Questions and answers on a minibinder for a TPP-binding domain

The target is a thiamine pyrophosphate enzyme N-terminal TPP-binding domain-containing protein from Actinomycetes, possibly shown here as a single domain.

Target sequence: MTGPAARPGPQPDLADALAEIGFRRAYGVPDSVLAPFLHRLETRMPVHHLPREDLAVAAAAGAHLGGEDAIVFMKNAGLGNSLDAFLSLARASGIPVSTVMGMSGTAGDTLPHHTAVGERATALLDASGLGHRSITSDTTPRGLAQWLHRTRTSAESAVILVPPP
Starting binder sequence: MSRRDEDDEEERAEIAKEYSKFDDEEKLAISLTIGLIFRPFRDPLADNDEVRREFRKFVKKMLKALVDDEDLREALVKMVKFVLRKLGR

The predicted pose of the binder on its target:
């Protein structure tokens, strides 16, 4: 339906790619960095806003046990209240929970402390053994979605990192 | 493939069949319930195949009961939606 002249960019393309590889629903806490992603994702699948990121991880794990793939979304700070759920579900039980994470704080993303939060999030992901890849000029949305598919077939949780615009 | 592996695959397929019968709001409520029940038991579930099998047996029974009992299903959905709204503001 949308015309070629209105191509929305890497975030909407990522939403399309995730739907095409089989994600059927999404759970998470919205973030302004992710707005283009979420806006397009809502045209492809049910998207549920939950009050906490750890609940989104739990809902996605439950969907996986029910045989359907759900994508989680959150801001980088949400890793703090969801890390226990990721480690318990992903590493201990082989339940892959795939996530799209906005890499800015709760306000604007021009402040130095937001950059420090982003650096801490990747360090926490590394220390926790959670695979992650960023949207960059060298990545494609289709390639990132295919990467998530591979991590899921290996029963591994993984995170796509979305930098602020 | 062992007989246990084949039984586990069959049980997962039955779970998926029952789960697919629910609509979107029901799936949210059910999936959240499963995930929250699973989380406090994560260490024994991680370390023990027998616990994982018993949990899957319970999930299968719960899904079949929810398919068969509209009043229970509606009560679950209503409760989950209400609590989520109160938590979210």

The structures and binding effects described here are all computed predictions, not laboratory findings.

1. If the binder's helix 2 carried leucine in place of Asp24 and tyrosine in place of Phe38, would it lose grip on the target? Yes, its predicted grip would loosen by a large margin, so the starting design stays the current lead. Asp24 forms a salt bridge with the target's Arg25, hydrogen-bonds to His48 and touches Pro46. Phe38 sits against Leu89, Ser93 and Ile95. The model gives no reliable placement for the new side chains, but leucine has no charge to offer Arg25, which probably hurts. The tyrosine's share is unknown.

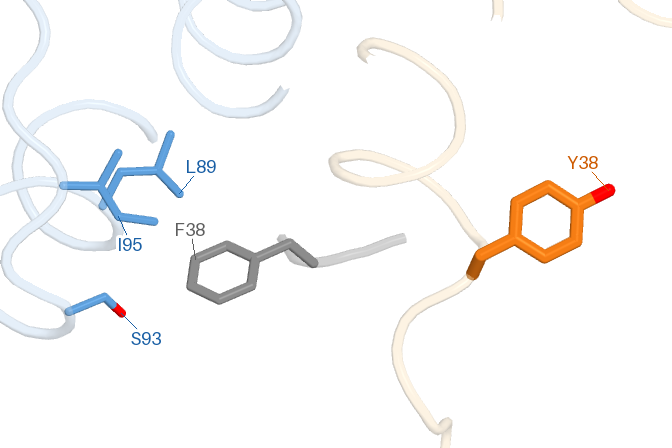
Close-up of tyrosine in place of Phe38, laid onto the earlier design's pose, with the old side chain gray, the new one orange and the target's Leu89, Ser93 and Ile95 blue. The close-ups each come from a single predicted structure, whose polar contacts are dashed; some don't hold up in repeat predictions, and the text doesn't count them.

2. After phenylalanine in place of Ile15 (helix 1), phenylalanine in place of Leu32 (helix 2) and methionine in place of Arg42 (helix 3), is the binding to the target going down? Yes, it is predicted to go down, and the current lead is unchanged. Ile15 rests on the target's Gly66, Leu32 fills a spot beside Leu55 and Ala59, and Arg42 pairs with Asp84 while lying along Ser88. The new interface can't be modelled with confidence. One plausible inference is that a bulkier ring at 32 fits poorly against Leu55 and Ala59, but the three replacements can't be separated.

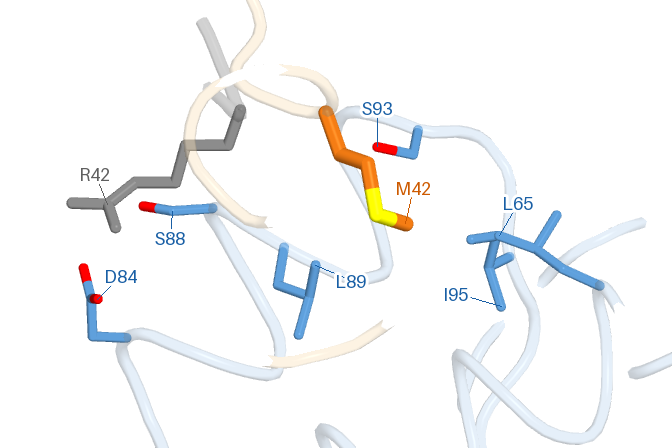
Close-up of methionine in place of Arg42, with the target's Leu65, Asp84, Ser88, Leu89, Ser93 and Ile95.

3. Will methionine in place of Ser31, tryptophan in place of Phe38 and histidine in place of Arg42 let the binder engage the target more strongly? No, far less strongly, by prediction, and the current lead holds. Ser31, midway along helix 2, touches the target's Ala59, Gly62 and Ala63 and hydrogen-bonds to the backbone of Ala63. Methionine is longer and can't replace that bond, a likely part of the cost. The predicted pose is too uncertain to say what tryptophan and histidine do.

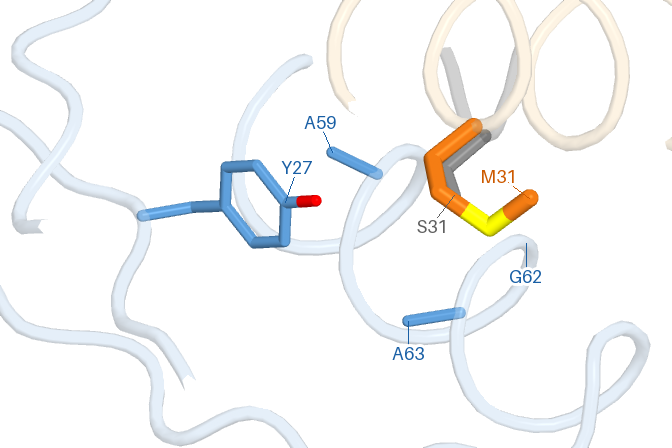
Close-up of methionine in place of Ser31, with the target's Tyr27, Ala59, Gly62 and Ala63.

4. Are tyrosine in place of Ile15 and asparagine in place of Tyr19, both on helix 1, harmful or helpful? Harmful, apparently: predicted binding is worse, and the current lead stays. Tyr19 lies over the target's Gly66 and Glu68, next to the contact Ile15 makes with Gly66. Asparagine is smaller and has no ring, so it probably covers less of this surface. No dependable pose exists to confirm that, or to judge the tyrosine at 15.

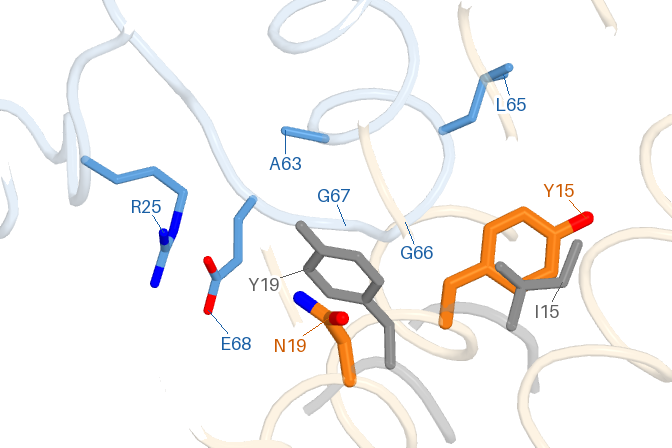
Close-up of asparagine in place of Tyr19 and tyrosine in place of Ile15, with the target's Arg25, Ala63, Leu65, Gly66, Gly67 and Glu68.

5. How do proline in place of Asp24 (helix 2), phenylalanine in place of Leu84 and phenylalanine in place of Gly88 (both helix 5) affect this binder compared with the current lead? The variant is predicted to underperform it, so nothing is carried forward. Proline can't supply the charge that Asp24 presents to the target's Arg25, and it often disturbs helices, so it is a reasonable suspect. Leu84 packs against Leu50 and Pro51, while Gly88 only grazes Pro51. How the two phenylalanines sit is unclear from the model.

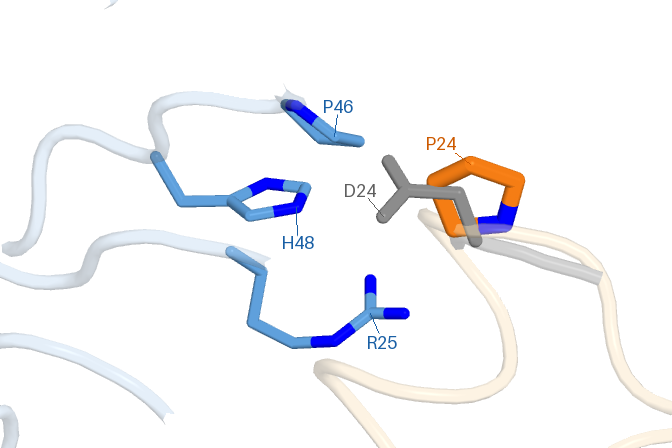
Close-up of proline in place of Asp24, with the target's Arg25, Pro46 and His48.

6. Suppose helix 2 takes threonine in place of Ser31, tyrosine in place of Gly35 and lysine in place of Phe38: does the binder lose its hold? Yes, the predicted loss is large, and the current lead survives. Gly35 passes close to the target's Ala58 and Gly62 with almost no contact. A tyrosine there probably needs room that this tight approach lacks. Lysine also puts a charge where Phe38 met Leu89 and Ile95, and threonine is a milder change. With no trustworthy pose, the blame can't be divided.

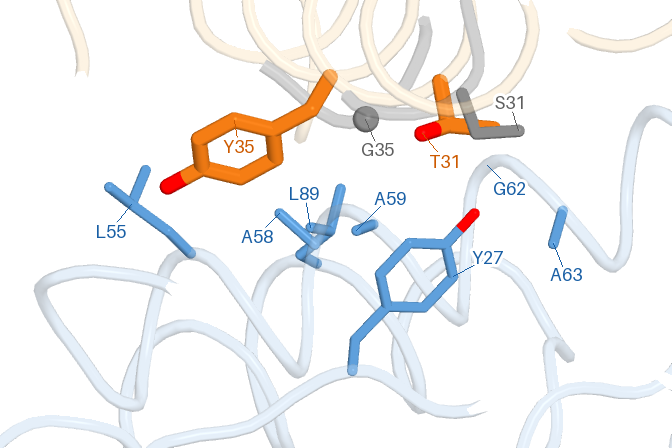
Close-up of threonine in place of Ser31 and tyrosine in place of Gly35, with the target's Tyr27, Leu55, Ala58, Ala59, Gly62, Ala63 and Leu89.

7. After valine in place of Asp24, serine in place of Leu28 and histidine in place of Ser31, all on helix 2, does binding go down? Yes, it is predicted to fall a long way, and the current lead remains. Valine removes the negative charge facing the target's Arg25. Serine is too small and polar to replace Leu28 against Tyr27 and His48. Histidine displaces the serine beside Ala59, Gly62 and Ala63. Losing charge and greasy contact together is a likely cause, though the model settles on no clear arrangement.

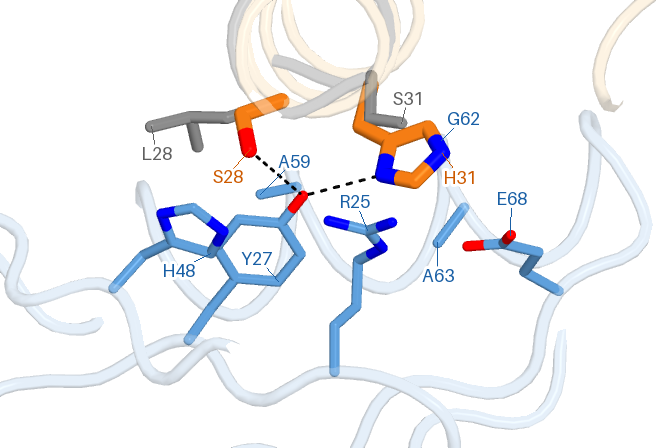
Close-up of histidine in place of Ser31 and serine in place of Leu28, with the target's Arg25, Tyr27, His48, Ala59, Gly62, Ala63 and Glu68.

8. Will phenylalanine in place of Ile15 (helix 1), phenylalanine in place of Arg39 (helix 2) and isoleucine in place of Phe55 (helix 4) strengthen the predicted engagement? No, it stays about as strong, and the current lead is kept. Arg39 forms salt bridges with the target's Asp54 and Asp84; Phe39 gives these up and packs on Ala85 and Leu89. Phe15 moves from Gly66 to Leu65, and position 55 hardly matters to the contacts either way. Greasy contact may be making up for the lost charge pairs.

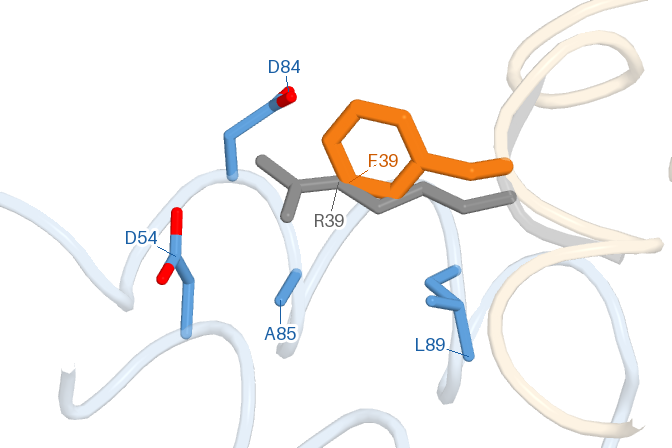
Close-up of phenylalanine in place of Arg39, with the target's Asp54, Asp84, Ala85 and Leu89.

9. Are aspartate in place of Ser31 (helix 2), methionine in place of Arg42 (helix 3) and methionine in place of Leu87 (helix 5) harmful or helpful? Helpful, apparently, and by a large predicted margin: this variant becomes the current lead. Asp31 gains a salt bridge with the target's Arg25 and a hydrogen bond to Tyr27, while still touching Ala59, Gly62 and Ala63. Met42 loses the salt bridge with Asp84 but reaches Ser88 and Ser93, and Met87 adds Leu55 to its contact with Pro51. The new charge pair probably contributes, but the three replacements came together.

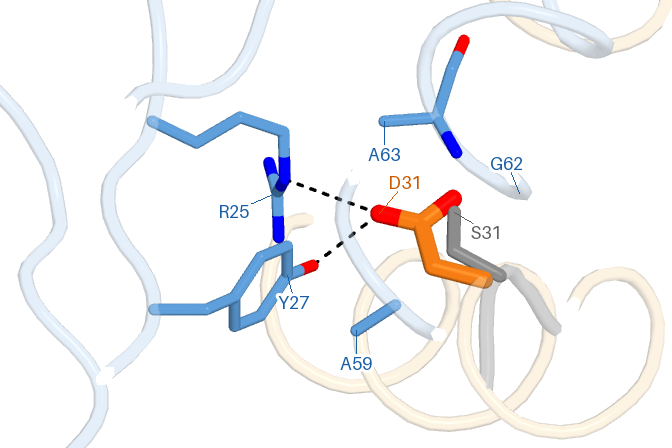
Close-up of aspartate in place of Ser31, with the target's Arg25, Tyr27, Ala59, Gly62 and Ala63.

10. How does the new lead fare with histidine in place of Leu28 and alanine in place of Phe38, both on helix 2? It is predicted to do worse, so both are dropped. His28 still packs on the target's Tyr27 and His48 and even adds a hydrogen bond to His48. Ala38 is left just grazing Leu89, where Phe38 had packed on Leu65, Leu89 and Ile95. The contacts alone don't show which replacement is at fault.

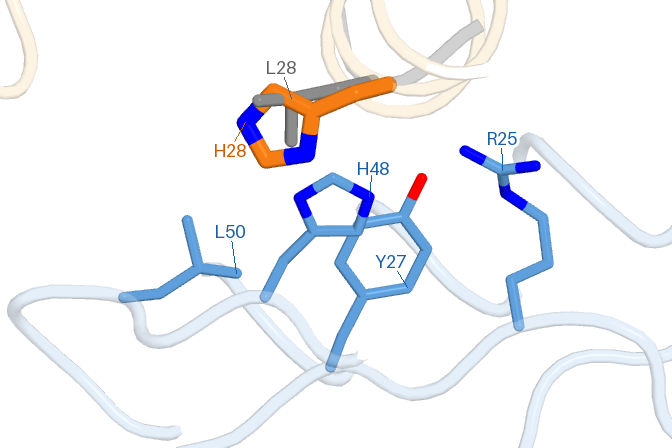
Close-up of histidine in place of Leu28, with the target's Arg25, Tyr27, His48 and Leu50.

11. If helix 2 had histidine in place of Leu28, valine in place of Ile34 and tyrosine in place of Arg39, would its grip weaken? Yes, the model expects it to, and the current lead stands. Val34 keeps its contacts with the target's Gly62 and Leu65, and His28 keeps Tyr27 and His48. Tyr39 swaps two salt bridges for hydrogen bonds to Asp84 and the backbone of Ala85, plus packing on Asp84, Ala85 and Leu89. Lost charge at 39 is not a safe explanation, since phenylalanine there went with level binding in step 8. The contacts leave this result unexplained.

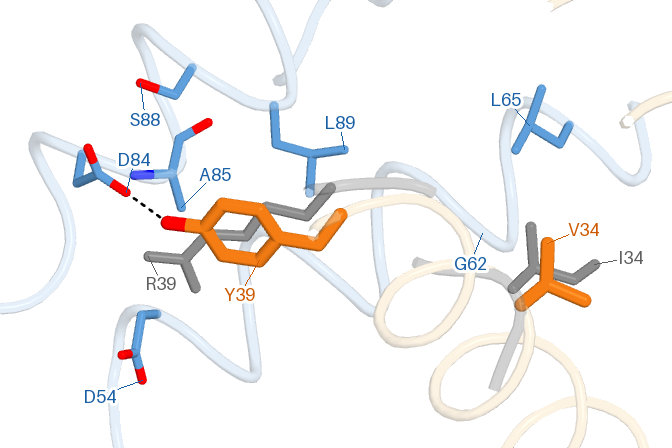
Close-up of tyrosine in place of Arg39 and valine in place of Ile34, with the target's Asp54, Gly62, Leu65, Asp84, Ala85, Ser88 and Leu89.

12. With leucine in place of Tyr19 (helix 1) and phenylalanine in place of Gly35 (helix 2), does binding go down? Yes, steeply, according to the prediction, and the current lead is untouched. As with tyrosine in step 6, a large ring at 35 probably crowds the close approach to the target's Ala58 and Gly62. Leucine also removes the aromatic ring that Tyr19 lays over Gly66 and Glu68. The pose is too unsure to weigh one against the other.

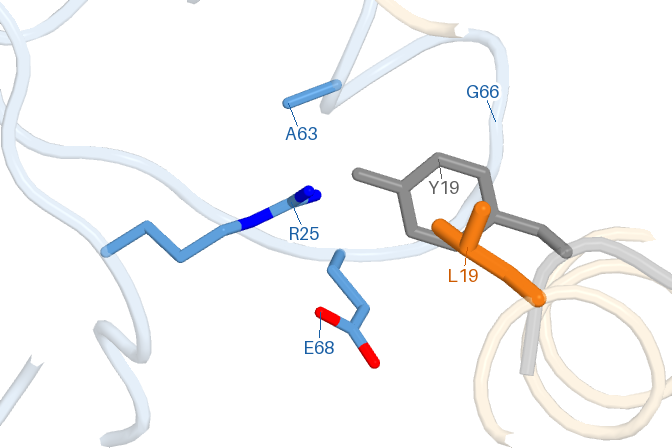
Close-up of leucine in place of Tyr19, with the target's Arg25, Ala63, Gly66 and Glu68.

13. Will tyrosine in place of Asp24, phenylalanine in place of Leu36 (both helix 2) and histidine in place of Asp43 (helix 3) make the binder hold more strongly? No, less strongly, by prediction, and the current lead stays. Tyr24 still packs on the target's Arg25 and Pro46, but its salt bridge and the bond to His48 are gone. Phe36 keeps Leu55 and loses Ala58. His43 removes a negative charge lying near Asp84 and gains contact with Ser88, yet the variant still falls short. The missing charge at 24 is the likeliest reason.

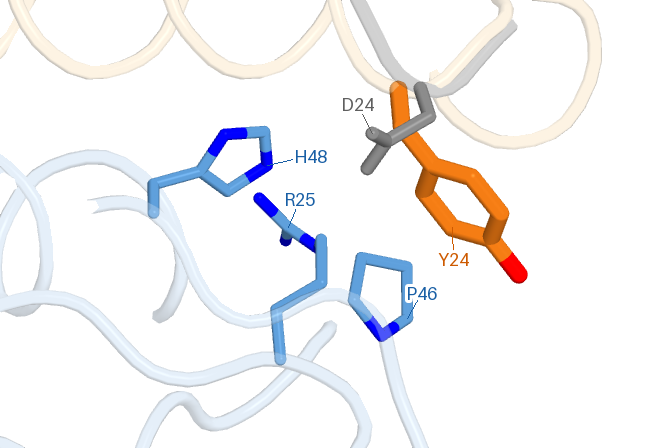
Close-up of tyrosine in place of Asp24, with the target's Arg25, Pro46 and His48.

14. Are alanine in place of Glu9 (helix 1) and alanine in place of Phe38 (helix 2) harmful or helpful? Helpful, apparently: predicted binding is better, and this variant becomes the current lead. Position 9 has no steady contact with the target before or after. Ala38 gives up nearly all of Phe38's packing, keeping only a faint touch on Leu65, while the binder's Met42 now reaches Ile95. Perhaps the smaller side chain makes room for Met42, but the contacts don't fully explain the gain. The result does make Ala38 a less likely culprit in step 10, which shifts suspicion towards His28.

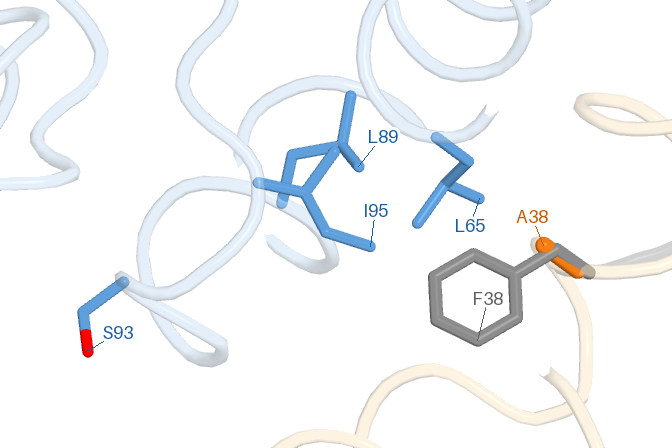
Close-up of alanine in place of Phe38, with the target's Leu65, Leu89, Ser93 and Ile95.

15. How do tyrosine in place of Ile15 (helix 1), tyrosine in place of Gly35 (helix 2) and arginine in place of Leu84 (helix 5) compare with the current lead? They are predicted to do far worse, so the lead from step 14 stands. Arg84 would put a charge where Leu84 packs on the target's Leu50 and Pro51, a poor match for a greasy patch. Tyr35 again brings bulk to a tight spot. No firm pose emerges, so the shares stay unknown.

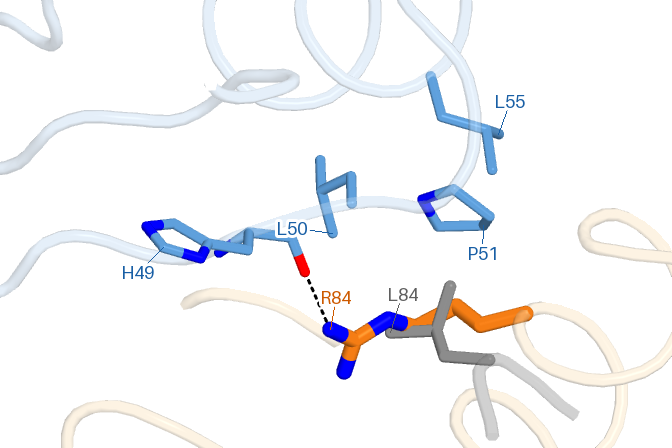
Close-up of arginine in place of Leu84, with the target's His49, Leu50, Pro51 and Leu55.

The best design overall is the one from step 14, predicted to bind far better than the start. It carries Ala9, Asp31, Ala38, Met42 and Met87.

Final binder sequence: MSRRDEDDAEERAEIAKEYSKFDDEEKLAIDLTIGLIARPFMDPLADNDEVRREFRKFVKKMLKALVDDEDLREALVKMVKFVLRKMGR

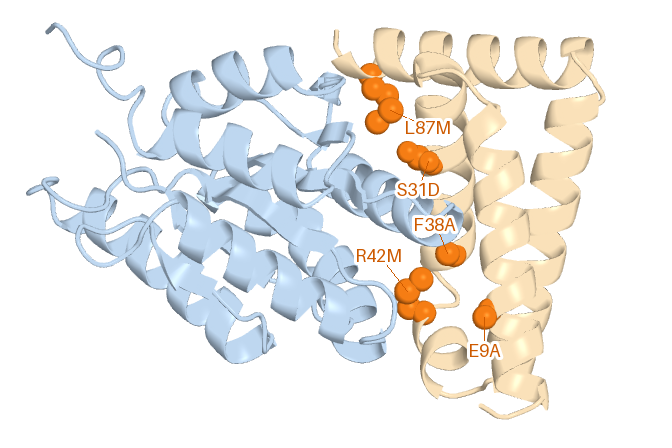
The whole final complex, with the target pale blue, the binder pale orange and the side chains that differ from the start shown as orange spheres.

What does this target want from a binder? The predictions favor a helix 2 that meets the target's Arg25 with negative charge. Asp24 does so, and all four uncharged replacements tried there came with losses, though always in company. Asp31 adds a second charge pair and a bond to Tyr27; methionine, threonine and histidine at 31 all sat in losing variants.

Around that charged spot, the predictions favor compact greasy side chains: Leu28 on Tyr27 and His48, Leu32 and Leu36 by Leu55, and Leu84 on Leu50 and Pro51. Position 35 is best left as glycine, since every variant with a large ring there fared far worse. Tyr19 looks worth keeping over Gly66 and Glu68.

Other positions are more forgiving. Arg39 pairs with Asp54 and Asp84, yet phenylalanine there went with level binding. Position 38 accepts alanine in the best design, while tyrosine, tryptophan and lysine appeared only in losing sets. Methionine at 42 appears in both a losing and a winning set, so its value seems to depend on its neighbors. Most replacements were tested in groups, so these are leanings to test one at a time, not settled rules.